Interviewer: The target is a bacterial polyketide cyclase: MLEERAHVAAPASVAWSLLTDTQTWPRWGPSVRGVDTPSRFIGAGVRGRVQTAIGLWLPFEVDDWEPGAYWHWRVGGVAATGHRVNPLDATSCEVVLTMPAWAPFYRPVCRVAIDRIARLAAVQTAARRH

The starting antibody Fv, numbered sequentially along each chain, is: VH: QVQLQESGPGLVKPSETLSLTCTVSGFSKSLFYDHWVRQAPGKGLEWLGVINSEGNANYNTPFTSRLTISVDTSKNQFSLKLSSVTAADTAVYYCARRGHLFRYHWGQGTLVTVSS VL: EIVLTQSPDFQSVTPKEKVTITCRASQSVLASLHWYQQKPDQSPKLLIKHASKLESGIPSRFSGSGSGTDFTLTINSLEAEDAATYYCQQYYTLPMTFGQGTKLEIK

Folding the sequences together gives this model.
């Protein structure tokens, strides 16, 4: 299993909200153009469809879930990315994206995604203080 | 076969610290979530907190000031320390480990009585 | 905090009958709800995960349904060994919470 990690200047709850709010996925996921799901936020066992960067719709299922901490999904029936948030203190956390070892070409995609998550989370945290 | 066993003193004096250890055997996965749950006599189940395999913990709100959960991956153990106990902390304490695919493995539980 | 309210608190039932237990959440937990069985002096045993998925090794007479805020555990033909206390548990958000429990006894 391959990983990308980033320090995020935001509470873990802010990062978790970005990871689980499907409305935000196109804003940080470079391979996600659109999402069709029965609920705005995902949870264990949620099924939906995700539109890839080339416009293809694929089914997805959330096949692992730890509240506030971790989720993993299958896309098109294939094990895809894992998403973890580790609290560091009240104002910061670590975000970890994991991918299958057979998909090293996906590391740059995960790096872009994780950097976007960090920026969006920091902006949201700054706005809340105002 | 995965087995969990709670160990620690069954009697703790008020105001002291309750300390329990859960020893895990038969589990070899690198990602897991270790939970503590308690049940006062005749009452329902109460979730206390969780720690992941990297040592990151989350606690139920009433316990944030007195509860510490820790993990020792080299010994395949995780522990609970609850400070400043009262009679209200008398309960059966369960440890549980969640691995992949929502597989939960529970300990047998250990009764801890808080009494003078 | 999400409060789970089970109904009934207690039920005395005859073997072979169908038993229905409900769990209502104070806000949506999607399908992130487990059902546990607990017999006296034993640890909780997972019966149903994700509202409706039967855990491996659990008899097929147990089933679960529901999503959002309203959930049901069903025992289609009660066996004497099913006398226990049943709990729902949400794991959608922290803190994880349990329902207050439903005790089933055999008449």
């Amino acid at each position: 299993m391959l990983e990308e990690r980033a320090h995020v200047a935001a509470p873990a709850s802010v990062a978790w909200s970005l990871l689980t709010d499907t409305q935000t996925w196109p804003r940080w996921g470079p391979s996600v153009r659109g999402v069709d799901t029965p609920s705005r936020f995902i949870g264990a066992g949620v099924r939906g469809r995700v539109q890839t960067a080339i416009g293809l719709w694929l089914p997805f299922e959330v096949d692992d879930w730890e509240p506030g901490a971790y989720w993993h999904w299958r896309v098109g029936g294939v094990a895809a990315t894992g998403h973890r948030v580790n609290p560091l203190d009240a104002t910061s956390c670590e975000v970890v994206l994991t991918m299958p070892a057979w998909a090293p070409f996906y590391r740059p995609v995960c790096r872009v995604a994780i950097d976007r998550i960090a920026r969006l989370a920091a902006v949201q945290t700054a706005a809340r203080r105002h | 076969q995965v087995q969990l066993q709670e160990s620690g003193p069954g009697l703790v004096k008020p105001s002291e610290t309750l300390s329990l250890t859960c020893t895990v055997s038969g589990f070899s996965k690198s990602l897991f979530y270790d939970h503590w749950v308690r049940q006062a006599p005749g009452k329902g189940l109460e979730w206390l907190g969780v720690i992941n395999s990297e040592g990151n913990a989350n606690y139920n709100t009433p316990f944030t000031s007195r509860l510490t959960i820790s993990v020792d991956t080299s010994k395949n153990q995780f522990s609970l320390k609850l400070s400043s106990v009262t009679a209200a902390d008398t309960a059966v304490y369960y440890c549980a480990r969640r691995g992949h695919l929502f597989r939960y493995h529970w300990g047998q539980g250990t009764l801890v009585t808080v009494s003078s | 905090e999400i409060v789970l309210t089970q109904s009934p608190d207690f039920q005395s039932v005859t073997p072979k009958e169908k038993v229905t237990i409900t769990c209502r959440a104070s806000q949506s937990v999607l399908a992130s709800l487990h059902w546990y069985q607990q017999k006296p002096d034993q640890s909780p045993k997972l019966l149903i995960k994700h509202a409706s998925k039967l855990e491996s090794g659990i008899p097929s007479r147990f089933s679960g349904s529901g999503s959002g805020t309203d959930f049901t555990l069903t025992i289609n033909s009660l066996e004497a060994e099913d006398a226990a206390t049943y709990y729902c548990q949400q794991y959608y958000t922290l803190p994880m919470t349990f329902g207050q429990g439903t005790k089933l006894e055999i008449k």

Designer: All structures here are predicted, and every binding outcome is computed from them rather than measured.

Interviewer: The first step puts threonine in place of heavy Glu54, which forms a salt bridge with target Arg5. What happens?

Designer: Predicted binding is unchanged, so the start remains the incumbent, the best design so far. Threonine finds no lasting contact, suggesting that the bridge adds little.

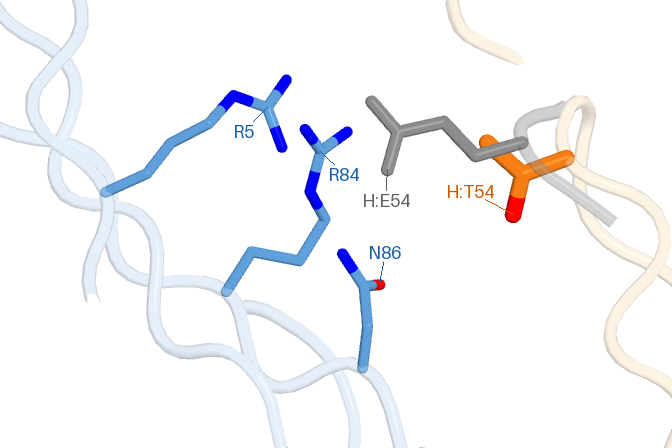
Threonine in place of heavy Glu54 near target Arg5, Arg84 and Asn86, with the old side chain gray, the new one orange and target residues blue. These views use one predicted model apiece and draw its polar contacts as dashes; the text goes by what most predictions agree on, which may be fewer bonds.

Interviewer: What about phenylalanine in place of heavy Tyr33, which rests against target Glu66 from CDR-H1?

Designer: This is a far better predicted binder and becomes the incumbent. The ring keeps Glu66 and adds target Tyr70. Heavy Asn56 reaches target Pro87, while heavy Leu101 meets target Asp63 and hydrogen-bonds through its backbone to Asp64. Shedding the hydroxyl may spare the cost of burying a polar group and let neighboring loops settle closer.

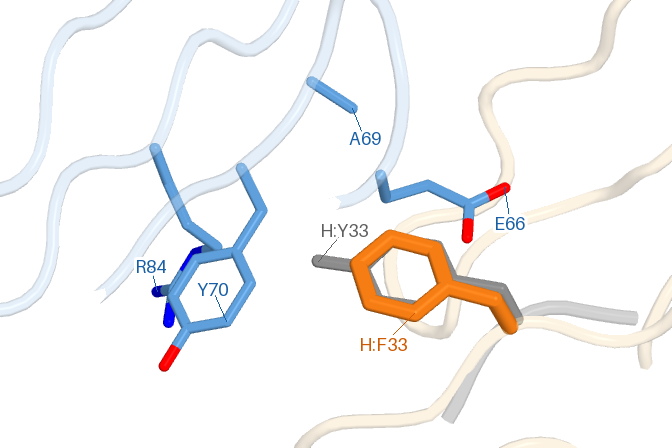
Phenylalanine in place of heavy Tyr33, with target Glu66, Ala69, Tyr70 and Arg84.

Interviewer: And glutamate in place of heavy Leu31, which lies against target Tyr70 and Arg84?

Designer: Predicted binding is unchanged, and leucine stays. Glutamate only grazes Arg84, so the opposite charges apparently form no useful pair. Heavy Leu101 loses contacts, perhaps offset by a new hydrogen bond from heavy Asn56 to target Asn86.

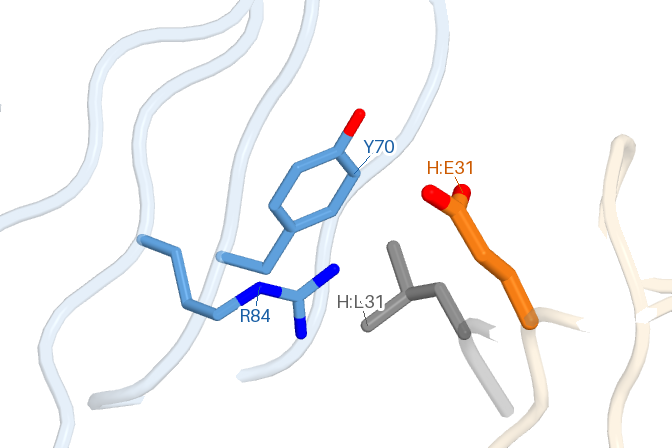
Glutamate in place of heavy Leu31, with target Tyr70 and Arg84.

Interviewer: Next come serine in place of light Leu30 and methionine in place of light Tyr91. The leucine touches target Ile42 and Val46; the tyrosine touches target Ala44 and Trp65, with a backbone hydrogen bond to the latter.

Designer: Predicted binding is reduced, and both are dropped. Serine merely brushes target Ser39 and Val46. Methionine keeps the backbone bond but leans toward target Pro67. Lost hydrophobic packing is the likely cost, though either swap could be responsible.

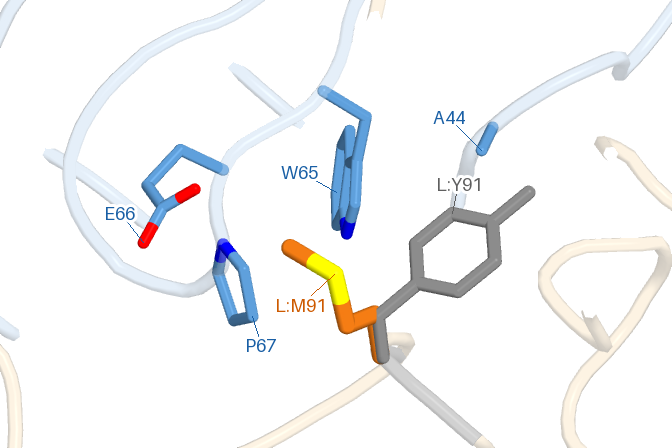
Methionine in place of light Tyr91, with target Ala44, Trp65, Glu66 and Pro67.

Interviewer: How does glutamine fare in place of heavy Leu31, the neighbor of target Tyr70 and Arg84?

Designer: It leaves predicted binding about level, so the incumbent stands. Glutamine retains Tyr70 and hydrogen-bonds to Arg84, a bond that may simply replace one with water.

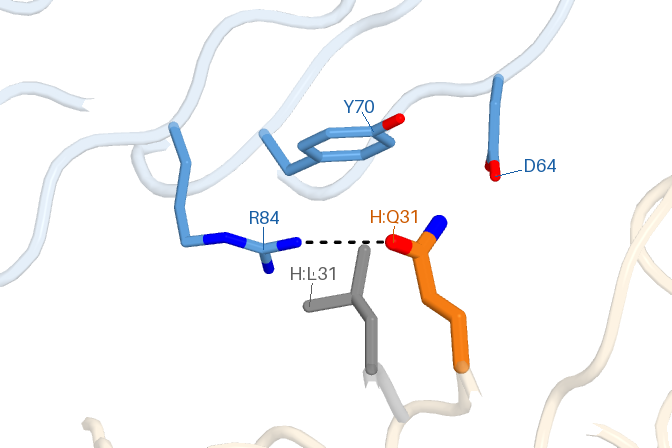
Glutamine in place of heavy Leu31, with target Asp64, Tyr70 and Arg84.

Interviewer: Now take leucine in place of heavy Phe102 and leucine in place of light Ala31. The phenylalanine, in CDR-H3, covers target Ala44, Asp64 and Trp65; the alanine hardly reaches Ala44.

Designer: Predicted binding is improved, and both carry forward. Heavy Leu102 trades the ring's packing for a backbone hydrogen bond to target Asp64, while light Leu31 settles against target Gly45. Glycine leaves room for a larger neighbor, which may help, but neither swap is tested alone.

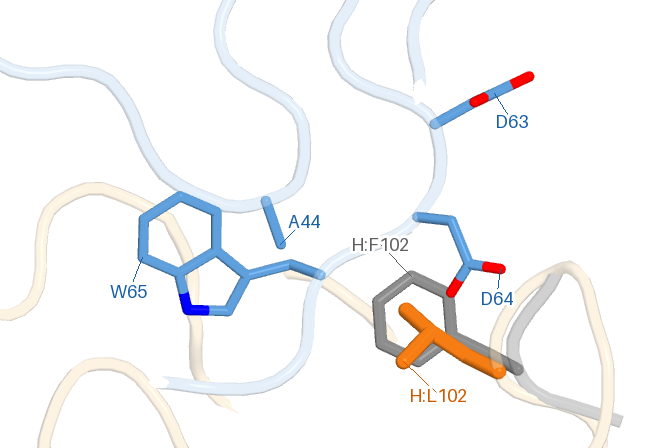
Leucine in place of heavy Phe102, with target Ala44, Asp63, Asp64 and Trp65.

Interviewer: This step puts tyrosine in place of heavy Asn56, leucine in place of heavy His100, asparagine in place of heavy Leu102 and proline in place of light Met96. What do the old residues touch, and what follows?

Designer: Asn56 contacts target Asn86 and Pro87, hydrogen-bonding to the latter's backbone. His100 skims target Asp64 and Tyr70, Leu102 has its backbone bond to Asp64, and Met96 rests on target Pro67.

The combination is a better predicted binder and takes over as incumbent. Heavy Tyr56 spans target Asn86, Pro87 and Leu88. Heavy Asn102 keeps the backbone bond and adds a hydrogen bond to target Trp65's backbone. Heavy Leu100 remains marginal, and light Pro96 only grazes Pro67. A broad ring plausibly suits that proline and leucine patch, but the gain belongs to the group.

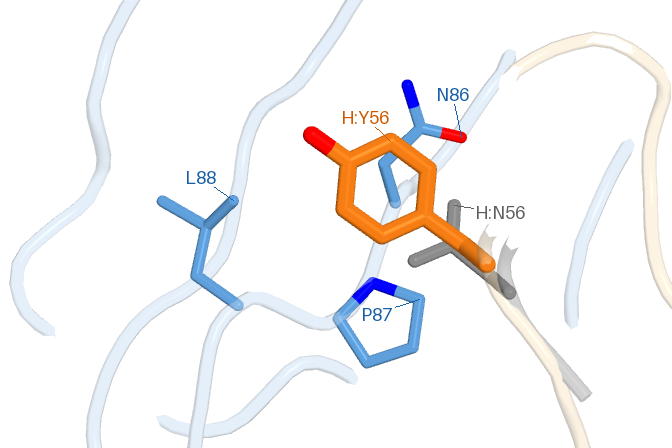
Tyrosine in place of heavy Asn56, with target Asn86, Pro87 and Leu88.

Interviewer: What of tryptophan in place of heavy Leu31, which still touches target Tyr70 and Arg84?

Designer: Predicted binding holds steady, and leucine remains. Tryptophan lies against Arg84 but loses Tyr70, so extra bulk seems to buy nothing.

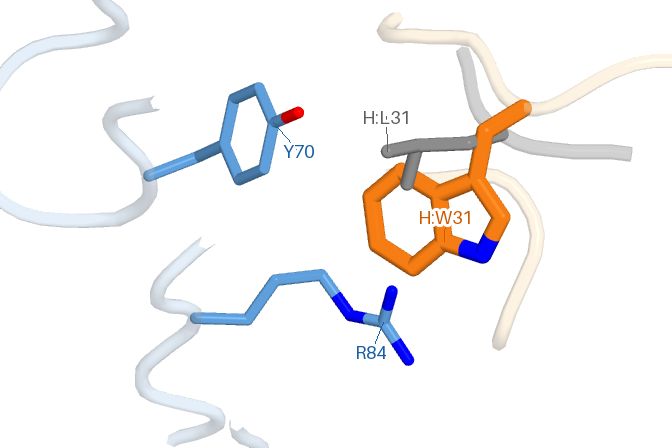
Tryptophan in place of heavy Leu31, with target Tyr70 and Arg84.

Interviewer: And asparagine in place of heavy Leu100, which skims target Asp64 and Tyr70?

Designer: The incumbent stays, with predicted binding unchanged. Asparagine just brushes Asp64; this position probably sits too far out for its polarity to matter.

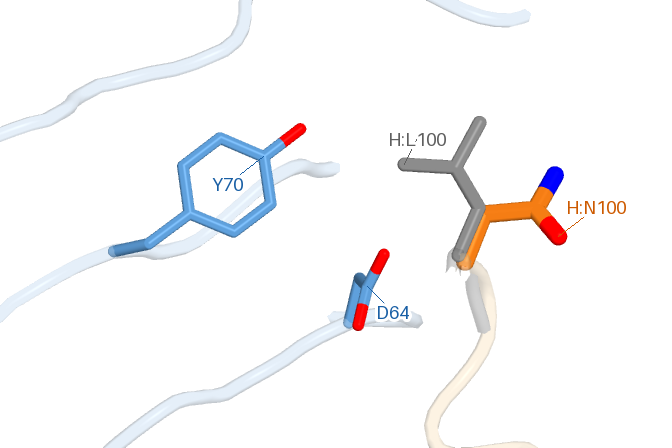
Asparagine in place of heavy Leu100, with target Asp64 and Tyr70.

Interviewer: Heavy Leu101 leans on target Asp63 and bonds through its backbone to Asp64. What does asparagine do in its place?

Designer: It makes an equivalent predicted binder and is not kept. The Asp63 contact goes, but the backbone bond survives, suggesting that the leucine side chain is dispensable.

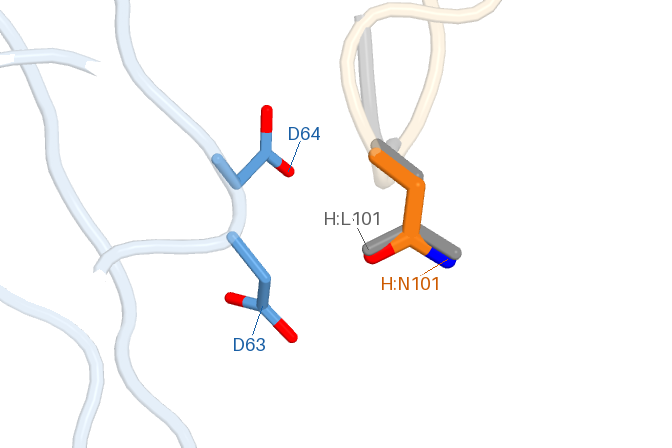
Asparagine in place of heavy Leu101, with target Asp63 and Asp64.

Interviewer: Consider asparagine in place of heavy Tyr56, glycine in place of heavy Arg98, asparagine in place of heavy Leu100 and tyrosine in place of light His50.

Designer: Tyr56 covers target Asn86 through Leu88. Arg98 forms salt bridges with target Asp64 and Glu66 and hydrogen-bonds to the backbone of Trp65. Leu100 skims target Asp64 and Tyr70, and His50 meets target Ala44 and Gly45.

The result is a poorer predicted binder, so the incumbent stands. Heavy Asn56 keeps only target Asn86, and light Tyr50 only Ala44. Heavy Gly98 and Asn100 scarcely reach target Glu66 and Asp64, respectively. New hydrogen bonds form elsewhere, yet two acidic residues lose their positive partner. That is a likely cause, though lost packing may contribute.

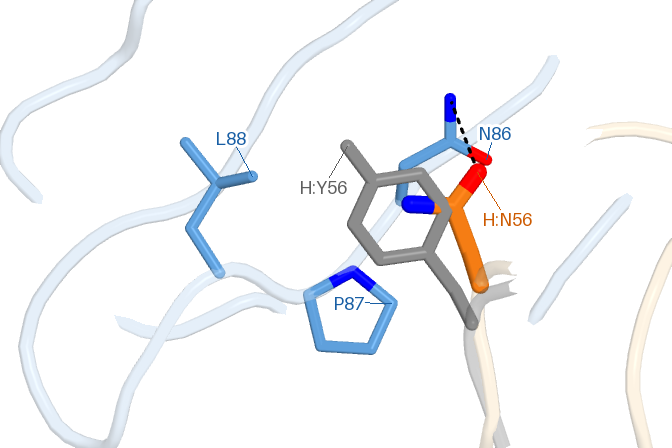
Asparagine in place of heavy Tyr56, with target Asn86, Pro87 and Leu88.

Interviewer: How about phenylalanine in place of heavy Asn102, which hydrogen-bonds with target Asp64 and Trp65?

Designer: Predicted binding is unchanged, and asparagine stays. The ring covers target Ala44, Asp64 and Trp65, so packing apparently substitutes for hydrogen bonding here.

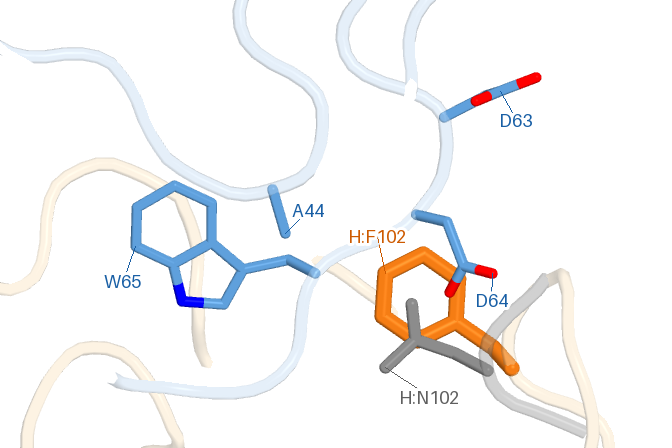
Phenylalanine in place of heavy Asn102, with target Ala44, Asp63, Asp64 and Trp65.

Interviewer: Next are methionine in place of heavy Ala57, which has no stable contact, and methionine in place of light Ser32, which hydrogen-bonds to target Ala44's backbone.

Designer: Together they reduce predicted binding, and neither is kept. Heavy Met57 brushes target Pro87. Light Met32 presses against target Gly43, Ala44 and Trp65 without that hydrogen bond. Meanwhile, light Leu30 loses target Ile42 and Val46, and light His50 loses target Gly45. Bulk at light 32 may push its neighbors away, although that swap is not isolated.

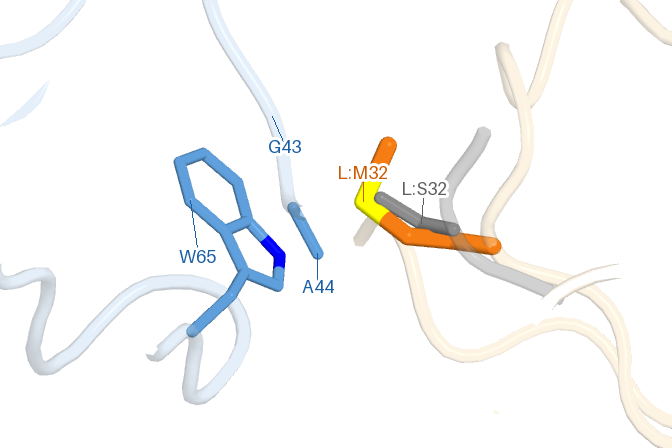
Methionine in place of light Ser32, with target Gly43, Ala44 and Trp65.

Interviewer: What about tyrosine in place of heavy Leu31 with aspartate in place of heavy Glu54? The leucine touches target Tyr70 and Arg84. The glutamate now pairs with target Arg5 and Arg84, hydrogen-bonds to Asn86 and sits near Glu94.

Designer: Predicted binding is about the same, so both are set aside. Tyrosine preserves leucine's contacts, while aspartate keeps only the Asn86 bond. Less repulsion from target Glu94 may offset the lost bridges, or they may be worth little, as threonine suggests.

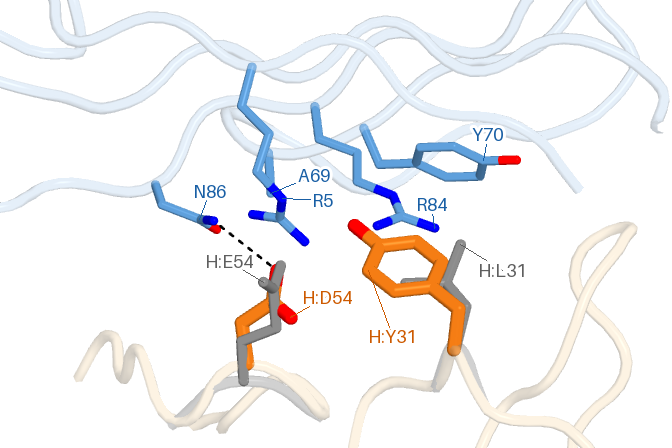
Aspartate in place of heavy Glu54 and tyrosine in place of heavy Leu31, with target Arg5, Tyr70, Arg84 and Asn86.

Interviewer: Which design ranks best overall?

Designer: The one carrying heavy Phe33, Tyr56, Leu100 and Asn102 with light Leu31 and Pro96. It is a far better predicted binder than the start, with a confidently modelled interface: VH: QVQLQESGPGLVKPSETLSLTCTVSGFSKSLFFDHWVRQAPGKGLEWLGVINSEGYANYNTPFTSRLTISVDTSKNQFSLKLSSVTAADTAVYYCARRGLLNRYHWGQGTLVTVSS VL: EIVLTQSPDFQSVTPKEKVTITCRASQSVLLSLHWYQQKPDQSPKLLIKHASKLESGIPSRFSGSGSGTDFTLTINSLEAEDAATYYCQQYYTLPPTFGQGTKLEIK

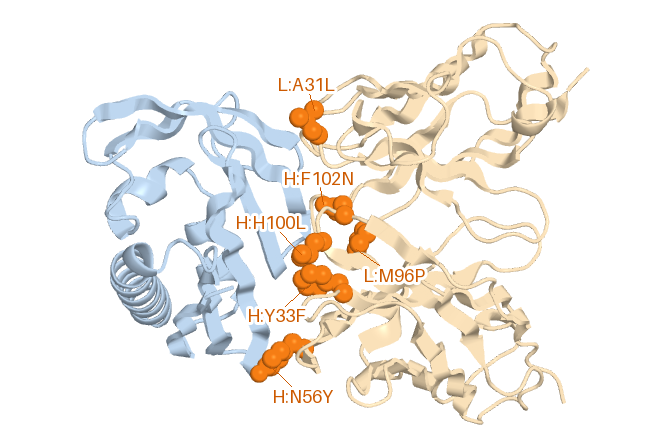
The final complex, with the target pale blue, the binder pale orange and side chains that differ from the start as orange spheres.

Interviewer: What does this target want from a binder?

Designer: The predictions most clearly favor phenylalanine over tyrosine at heavy 33, against target Glu66 and Tyr70. Evidence from grouped swaps also favors arginine at heavy 98 for target Asp64 and Glu66, and tyrosine at heavy 56 across target Asn86 through Leu88. On the light chain, it supports leucines at 30 and 31 along target Ile42 through Val46, a small hydrogen-bonding serine at 32, and tyrosine at 91 against target Trp65.

Heavy 31, 54, 100, 101 and 102 tolerate the alternatives tried, even when contacts change. The predictions disfavor combinations that remove the arginine, thin the light chain's hydrophobic packing or crowd the backbone of target Ala44.